The starting design is an antibody Fv directed at a YCII-related domain-containing protein.

Target: MFVISLTYKKPLADVELHLAAHIAYLDAYYAKGVFIASGRKVPRTGGVIFAKAESRAVLEAILQQDPFYIEDVVEFDVVEFVPTKAAPGLEQLIEVL

Starting design: VH: QVQLKESGPGLVAPSQSLSITCTVSGFSLTSHVVNWVRQPPGKGLEWLGMISGHGYTMYNSALKSRLSISKDNSKSQVFLKMNSLHTDDTARYYCARSHSFVLDYWGQGTTLTVSS VL: DIQMTQSPASLSASVGETVTITCRASGNIYDDLAWYQQKQGKSPQLLVYYADNLADGVPSRFSGSGSGTQYSLKINSLQPEDFGSYYCQHSDSYPYTFGGGTKLEIK

Predicted complex (target, then binder):
């Protein structure tokens, strides 16, 4: 499982310009079961994505399709982890694949 | 100088469709987001939707089945279309530019009356 | 969707008074809040952005404050040109929504 930290490299004006395209990209990968959750950092300096993918290489190819990446609005930091505990009702996060 | 100006039909019958044009100057439609906002007589402001510099759209959740926003970058025009008009759609319609998520310039608005 | 509850709906005050208008968001909007002024028969104009920043040309008698779900617009020493309607609006997420508005009338 992966945690992706997005950090804005450009002003909020550029973020606003590409945000709708970024949301459409996220929706496509939610529908494919790759993205699990996402949100905006506090303060508004970027975002966070939780994802499942077969490998880091597969995930990175998906991240390169992000309009924010394509337009150089963000930089990514990717952390892979093995989920060993989850809250009741979230046990699917511990699944072995 | 940043300016936005709305133009529309003024009066439309129920069940018909609306088309309103926002003509902009002083900025490129590829560099900023344009929003649509309406105001029924004596009532508050309602956000309708937006179109990004790249042509992506977001809509008011309650109205999205009836709304379509498009643009022509070369003519500096943004279009609002609304289908299946009701008398409740009677309002003043504004277009507004946003910059860094803030509506910084507004048009003067155009009035739509939906009446038989 | 986030709903904005604005109060009061109307307010009568005299020139020189200080008034406060409030907005409550149905969820945390992280200071992504703007205030707009609309004078009778005119388009809305930006007053405050990001909860507490004055737009260019806005007099210092206006001030915004708040965080989380609770936000306020304060107008010190009301002037005749301040009467009209005021709206809050969040830009935290799509769709954007406005508060119901506050009509500020001369007493």
């Amino acid at each position: 499982m992966f945690v992706i930290s997005l950090t804005y490299k450009k002003p909020l004006a550029d973020v606003e310009l590409h945000l709708a395209a970024h949301i459409a990209y996220l929706d496509a990968y939610y529908a494919k079961g790759v993205f699990i959750a996402s949100g905006r950092k506090v303060p508004r300096t970027g975002g966070v994505i939780f994802a499942k993918a077969e490998s880091r290489a597969v995930l990175e190819a998906i991240l390169q399709q992000d309009p924010f990446y394509i337009e150089d609005v963000v930089e990514f930091d990717v952390v892979e982890f093995v989920p060993t505990k989850a809250a009741p009702g979230l046990e699917q996060l511990i699944e072995v694949l | 100088q940043v300016q936005l100006k709305e133009s529309g039909p003024g009066l439309v019958a129920p069940s018909q469709s609306l088309s309103i044009t926002c003509t902009v100057s002083g900025f490129s439609l590829t560099s900023h987001v344009v929003n649509w906002v309406r105001q029924p007589p004596g009532k508050g402001l309602e956000w309708l939707g937006m179109i990004s510099g790249h042509g992506y759209t977001m809509y008011n959740s309650a109205l999205k089945s009836r709304l379509s926003i498009s643009k022509d970058n070369s003519k500096s025009q943004v279009f609002l279309k609304m289908n299946s008009l009701h008398t409740d759609d009677t309002a003043r319609y504004y277009c507004a530019r946003s910059h860094s998520f803030v509506l910084d310039y507004w048009g003067q608005g155009t009035t739509l009356t939906v009446s038989s | 969707d986030i709903q904005m509850t604005q109060s009061p709906a109307s307010l009568s005050a005299s020139v020189g008074e200080t008034v406060t208008i409030t907005c409550r968001a149905s969820g945390n909007i992280y200071d992504d809040l703007a205030w707009y002024q609309q004078k009778q028969g005119k388009s809305p104009q930006l007053l405050v952005y990001y909860a507490d920043n004055l737009a260019d040309g806005v007099p210092s008698r206006f001030s915004g404050s708040g965080s989380g779900t609770q936000y306020s617009l304060k107008i010190n020493s009301l002037q005749p040109e301040d009467f009209g309607s005021y709206y809050c609006q969040h830009s935290d997420s799509y769709p954007y929504t406005f508060g119901g508005g506050t009509k500020l009338e001369i007493k």

Numbering is sequential along each chain, and antibody residues are marked heavy or light. The heavy loops lie across a helical stretch of the target, L12 to A24. Heavy S98, S100 and F101 hydrogen-bond to target E16, while light D32 and D92 form salt bridges with target arginines.

All structures and outcomes here are computed, and none has been confirmed by experiment. Each variant is compared with its parent, the best design so far.

Problem: Is heavy H32Y a predicted gain, loss or neutral change for binding?

Solution: Neutral, so the parent stays. Both rings only graze target L17. Light Y94 picks up target L19, without evident benefit.

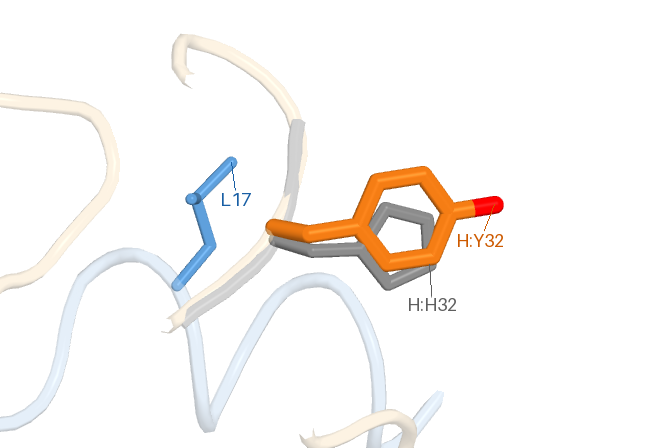
Heavy H32Y beside target L17, with the old side chain gray, the new one orange and target residues blue. Here and below, any dashes link polar atoms that lie close in one sampled model; the text counts only contacts that most of the models share.

Problem: How does heavy H54G compare with the parent in predicted affinity?

Solution: It outperforms the parent and replaces it. Glycine gives up histidine's packing and hydrogen bond with target H18, while light Y94 gains target L19. Less bulk or a freer backbone may help the loop settle.

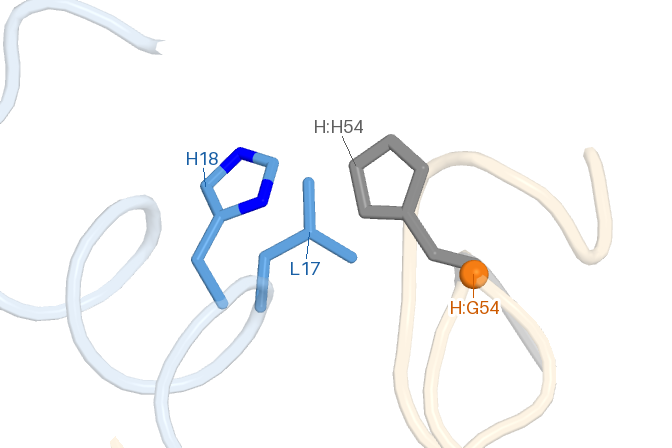
Heavy H54G with target L17 and H18.

Problem: If heavy S52W/H99N is introduced, does predicted binding go down?

Solution: Yes, it drops sharply, and the variant is discarded. The serine skims target L17 and A20, and the histidine skims A13 and E16. With both replaced, no reliable pose emerges. Tryptophan may crowd the helix, but neither change is tested alone.

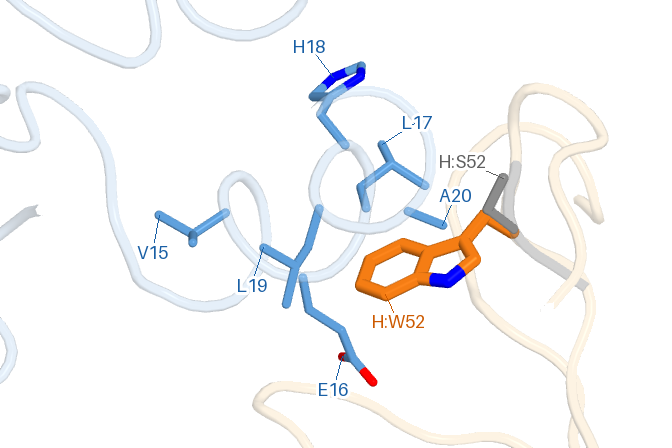
Heavy S52W overlaid on the parent's pose, with target V15 through A20.

Problem: Does heavy V33A reduce predicted affinity?

Solution: Yes, it seems to fall steeply, so valine stays. Valine rests against target E16, and with alanine the placement becomes uncertain. The branched side chain probably supports that glutamate among its hydrogen-bond partners.

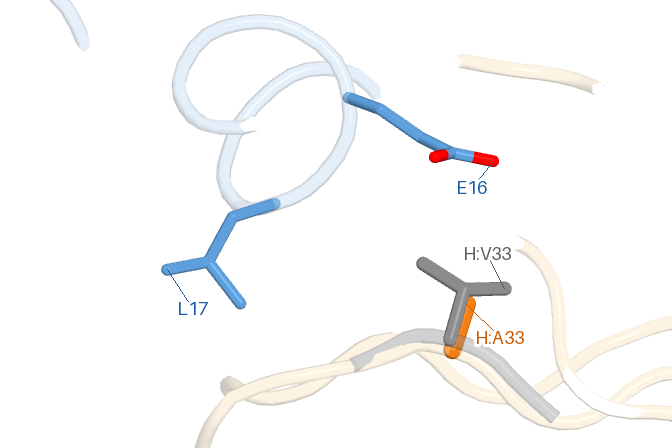
Heavy V33A with target E16 and L17.

Problem: Label heavy T30A/Y56R as a predicted gain, loss or neutral change.

Solution: A large loss, and neither change is kept. Threonine only brushes target L17, whereas tyrosine covers A20, A21 and A24. The variant has no dependable pose. Charged arginine may suit that alanine patch poorly, though the pairing leaves blame unsettled.

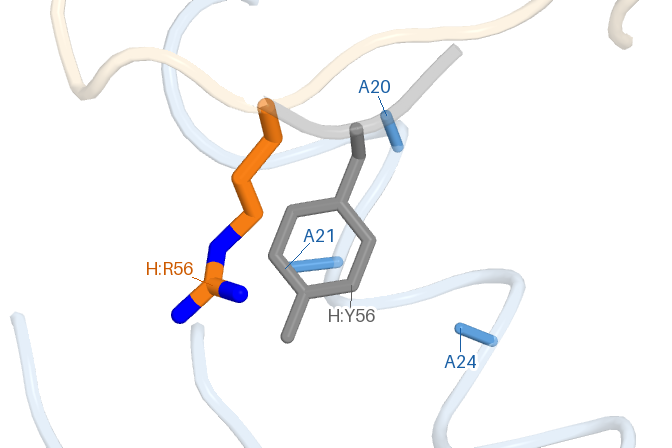
Heavy Y56R with target A20, A21 and A24.

Problem: Where does heavy V102I/light D92A stand against the parent in modelled affinity?

Solution: It comes out ahead and becomes the parent. Heavy position 102 has no steady target contact either way. Light A92 hardly reaches target R40, losing both the salt bridge and the backbone hydrogen bond. Those bonds appear dispensable, but the contacts do not explain the gain.

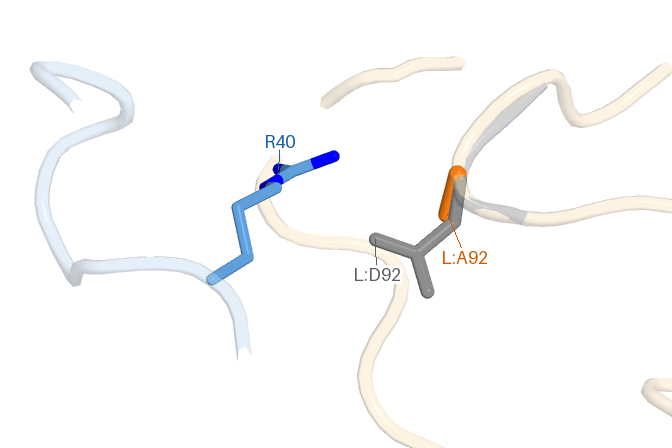
Light D92A with target R40.

Problem: With heavy Y56M/S100K, does predicted binding go down?

Solution: Yes, it drops, and the parent stands. Methionine keeps target A20 and A21 but loses A24. Lysine retains contact with target L12 and the backbone bond to E16, but merely leans on A13, whose backbone serine hydrogen-bonds. Either loss could contribute.

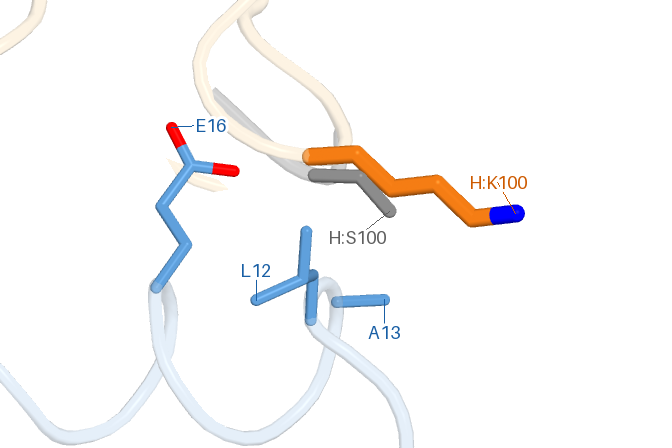
Heavy S100K with target L12, A13 and E16.

Problem: Does heavy S31I lower the expected affinity?

Solution: Yes, apparently by a wide margin, so serine stays. It touches target L17 only lightly, yet isoleucine leaves no trustworthy pose. The contacts give no clear reason, though a branched, nonpolar group may fit this edge badly.

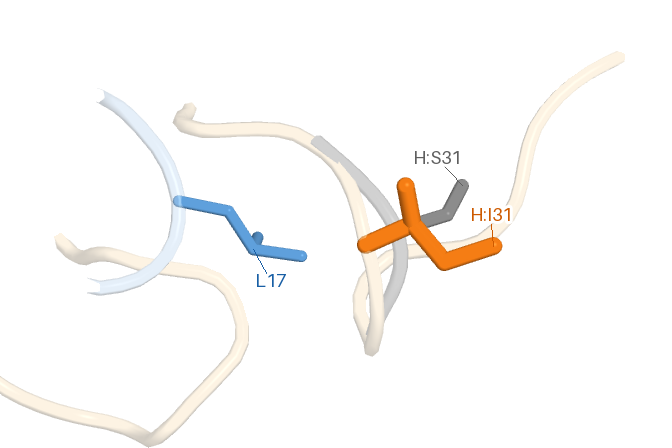
Heavy S31I overlaid on the parent's pose, with target L17.

Problem: Classify heavy S52D/light Y30W as a predicted gain, loss or neutral change.

Solution: Neutral, and the parent is retained. Tryptophan keeps tyrosine's contact with target V42 and adds R40. Aspartate grazes target A21 as well as L17 and A20, while heavy Y56 loses A24. Small effects may cancel.

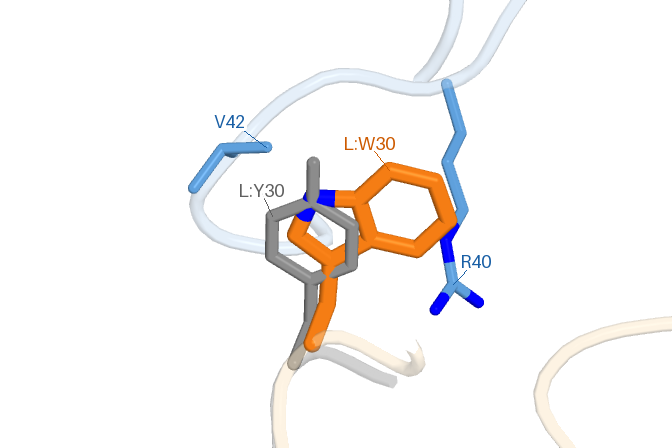
Light Y30W with target R40 and V42.

Problem: How does heavy S98N/light Y30R measure up to the parent in predicted affinity?

Solution: It falls far short and is dropped. In the parent, serine hydrogen-bonds to target E16 and tyrosine lies against V42. The variant cannot be placed reliably. Asparagine may upset the bond's geometry, or arginine may be repelled by target R40, K41 and R44.

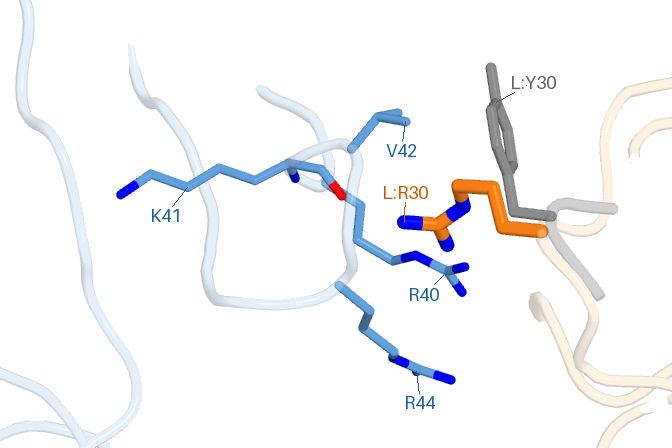
Light Y30R overlaid on the parent's pose, with target R40, K41, V42 and R44.

Problem: If light D32W goes in, does predicted binding go down?

Solution: Yes, it plunges, so aspartate stays. That side chain forms salt bridges with target R40 and R44, and tryptophan yields no settled pose. Losing the negative charge is a likely cause, perhaps compounded by bulk.

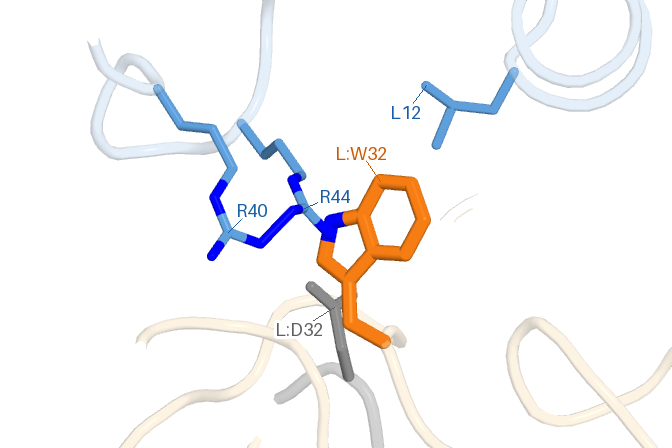
Light D32W with target L12, R40 and R44.

Problem: Does heavy H32L/S52D reduce modelled affinity?

Solution: No, it seems to increase, and both changes carry forward. Leucine, like histidine, only brushes target L17. Aspartate now packs against L17, where serine skims L17 and A20. The closer fit may help, but S52D was earlier part of a neutral pair, so neither change earns sole credit.

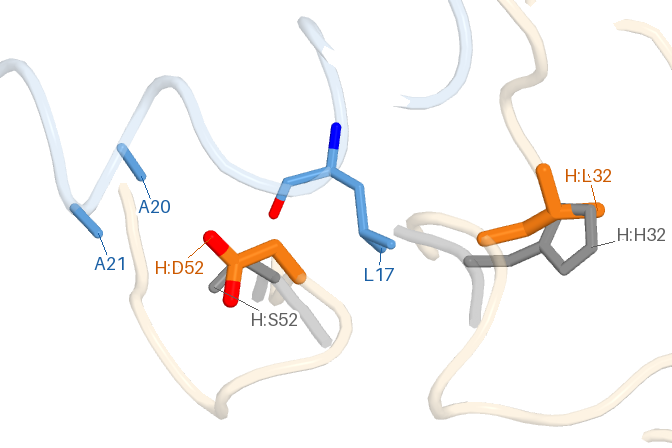
Heavy S52D and H32L with target L17, A20 and A21.

Problem: Is light D32H/Y50I a predicted gain, loss or neutral change?

Solution: A large loss, leaving the parent in place. No credible pose results. Tyrosine has only a faint contact with target L12, while aspartate pairs with R40 and R44. The missing charge is the stronger suspect, though its effect is not isolated here.

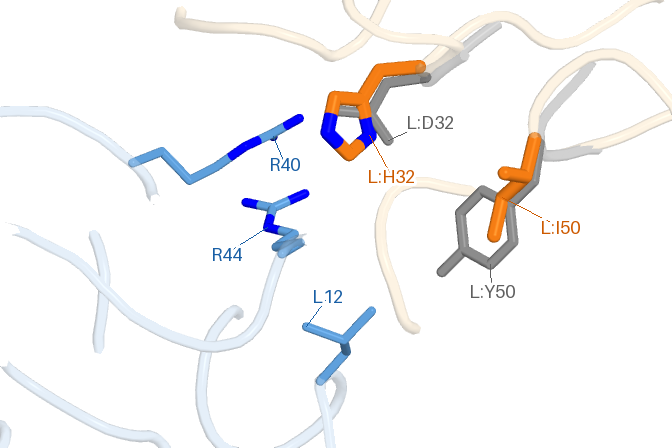
Light D32H and Y50I overlaid on the parent's pose, with target L12, R40 and R44.

Problem: How does heavy S100Y/light D32N compare with the parent in expected affinity?

Solution: It trails far behind and is set aside, with no reliable placement. Tyrosine may be too large where serine tucks against target L12, A13 and E16. Asparagine also removes the charge facing target R40 and R44.

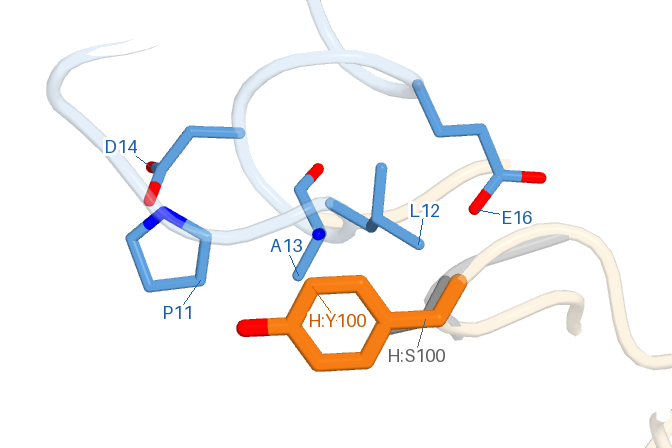
Heavy S100Y overlaid on the parent's pose, with target P11, L12, A13, D14 and E16.

Problem: With light D32N alone, does predicted binding go down?

Solution: Yes, it drops sharply, and aspartate is retained. Asparagine hydrogen-bonds to target R44, but both salt bridges vanish. The two side chains are nearly the same shape, which points to charge as the requirement. This change could by itself account for the previous result.

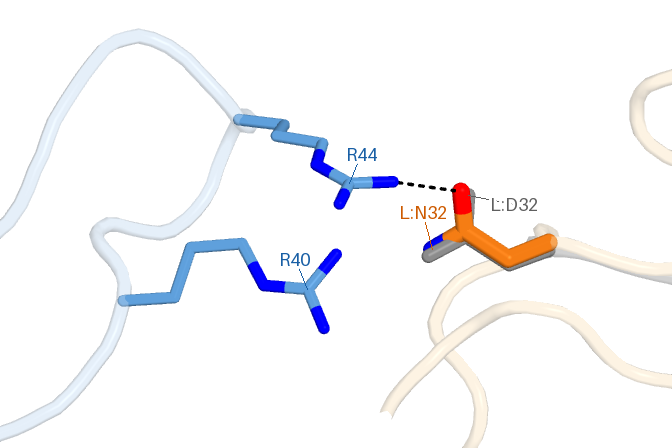
Light D32N with target R40 and R44.

Problem: Does heavy L32K/F101Y reduce predicted affinity?

Solution: Yes, it seems to fall greatly, and neither change is adopted. Lysine grazes target L17 as leucine does. Tyrosine keeps phenylalanine's contacts with target L12, E16, L19 and R44 but loses V15. Heavy H99 gains packing with target A13, and light S91 a backbone bond to R44, evidently without compensating.

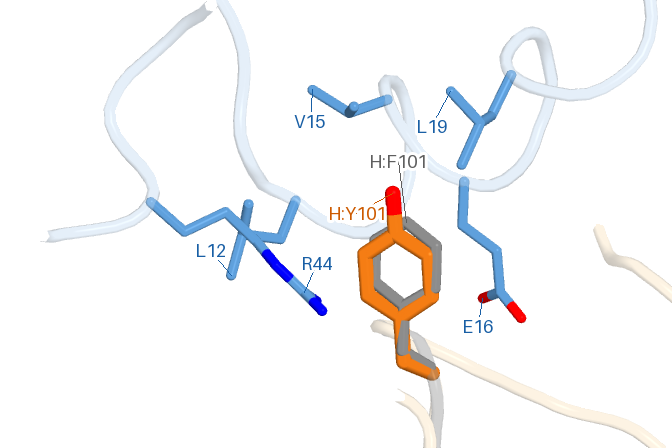
Heavy F101Y with target L12, V15, E16, L19 and R44.

Problem: Label heavy F101Y alone as a predicted gain, loss or neutral change.

Solution: A large loss, so phenylalanine stays. One added hydroxyl leaves the pose uncertain. The ring sits among target L12, V15 and L19, and this nonpolar pocket probably has no room or partner for a polar tip.

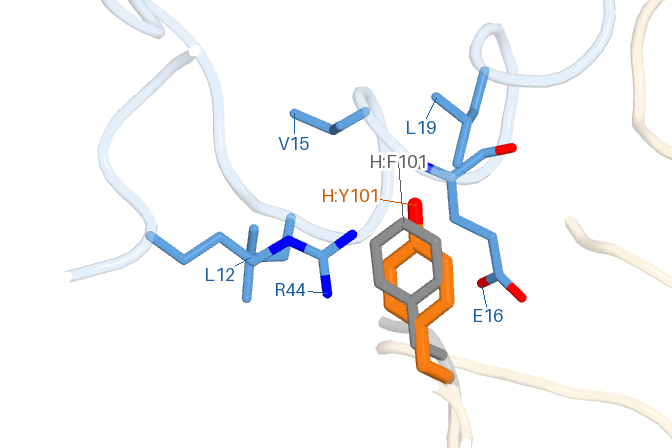
Heavy F101Y overlaid on the parent's pose, with target L12, V15, E16, L19 and R44.

The best design carries heavy H32L/S52D/H54G/V102I and light D92A. It is predicted to bind far better than the start, with a confidently modelled interface.

Final design: VH: QVQLKESGPGLVAPSQSLSITCTVSGFSLTSLVVNWVRQPPGKGLEWLGMIDGGGYTMYNSALKSRLSISKDNSKSQVFLKMNSLHTDDTARYYCARSHSFILDYWGQGTTLTVSS VL: DIQMTQSPASLSASVGETVTITCRASGNIYDDLAWYQQKQGKSPQLLVYYADNLADGVPSRFSGSGSGTQYSLKINSLQPEDFGSYYCQHSASYPYTFGGGTKLEIK

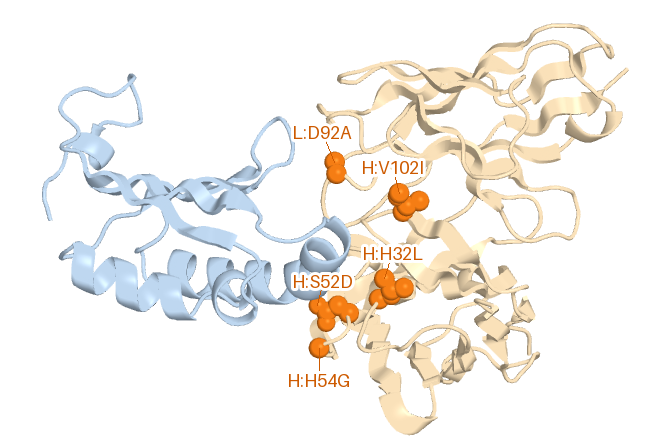
The final complex, with the target pale blue, the antibody pale orange and changed side chains as orange spheres.

For this target, the predictions favor phenylalanine at heavy 101 against target L12, V15 and L19, and negatively charged aspartate at light 32 between target R40 and R44. Around target E16 they favor valine at heavy 33 and, on evidence from paired changes only, small hydrogen-bonding serines at heavy 98 and 100.

Heavy Y56 and M58 and light Y94 supply broad, largely nonpolar cover for target L19 to I23. An aromatic ring at light 30 suits target V42, and heavy D52 fits against target L17. Glycine is preferred to histidine at heavy 54, and light 92 needs no salt bridge.

The predictions argue against neutralizing light D32, adding a hydroxyl to heavy F101, shrinking heavy V33 or putting isoleucine at heavy 31. Less certainly, they disfavor large aromatics at heavy 52 and 100, and arginine at heavy 56 or light 30.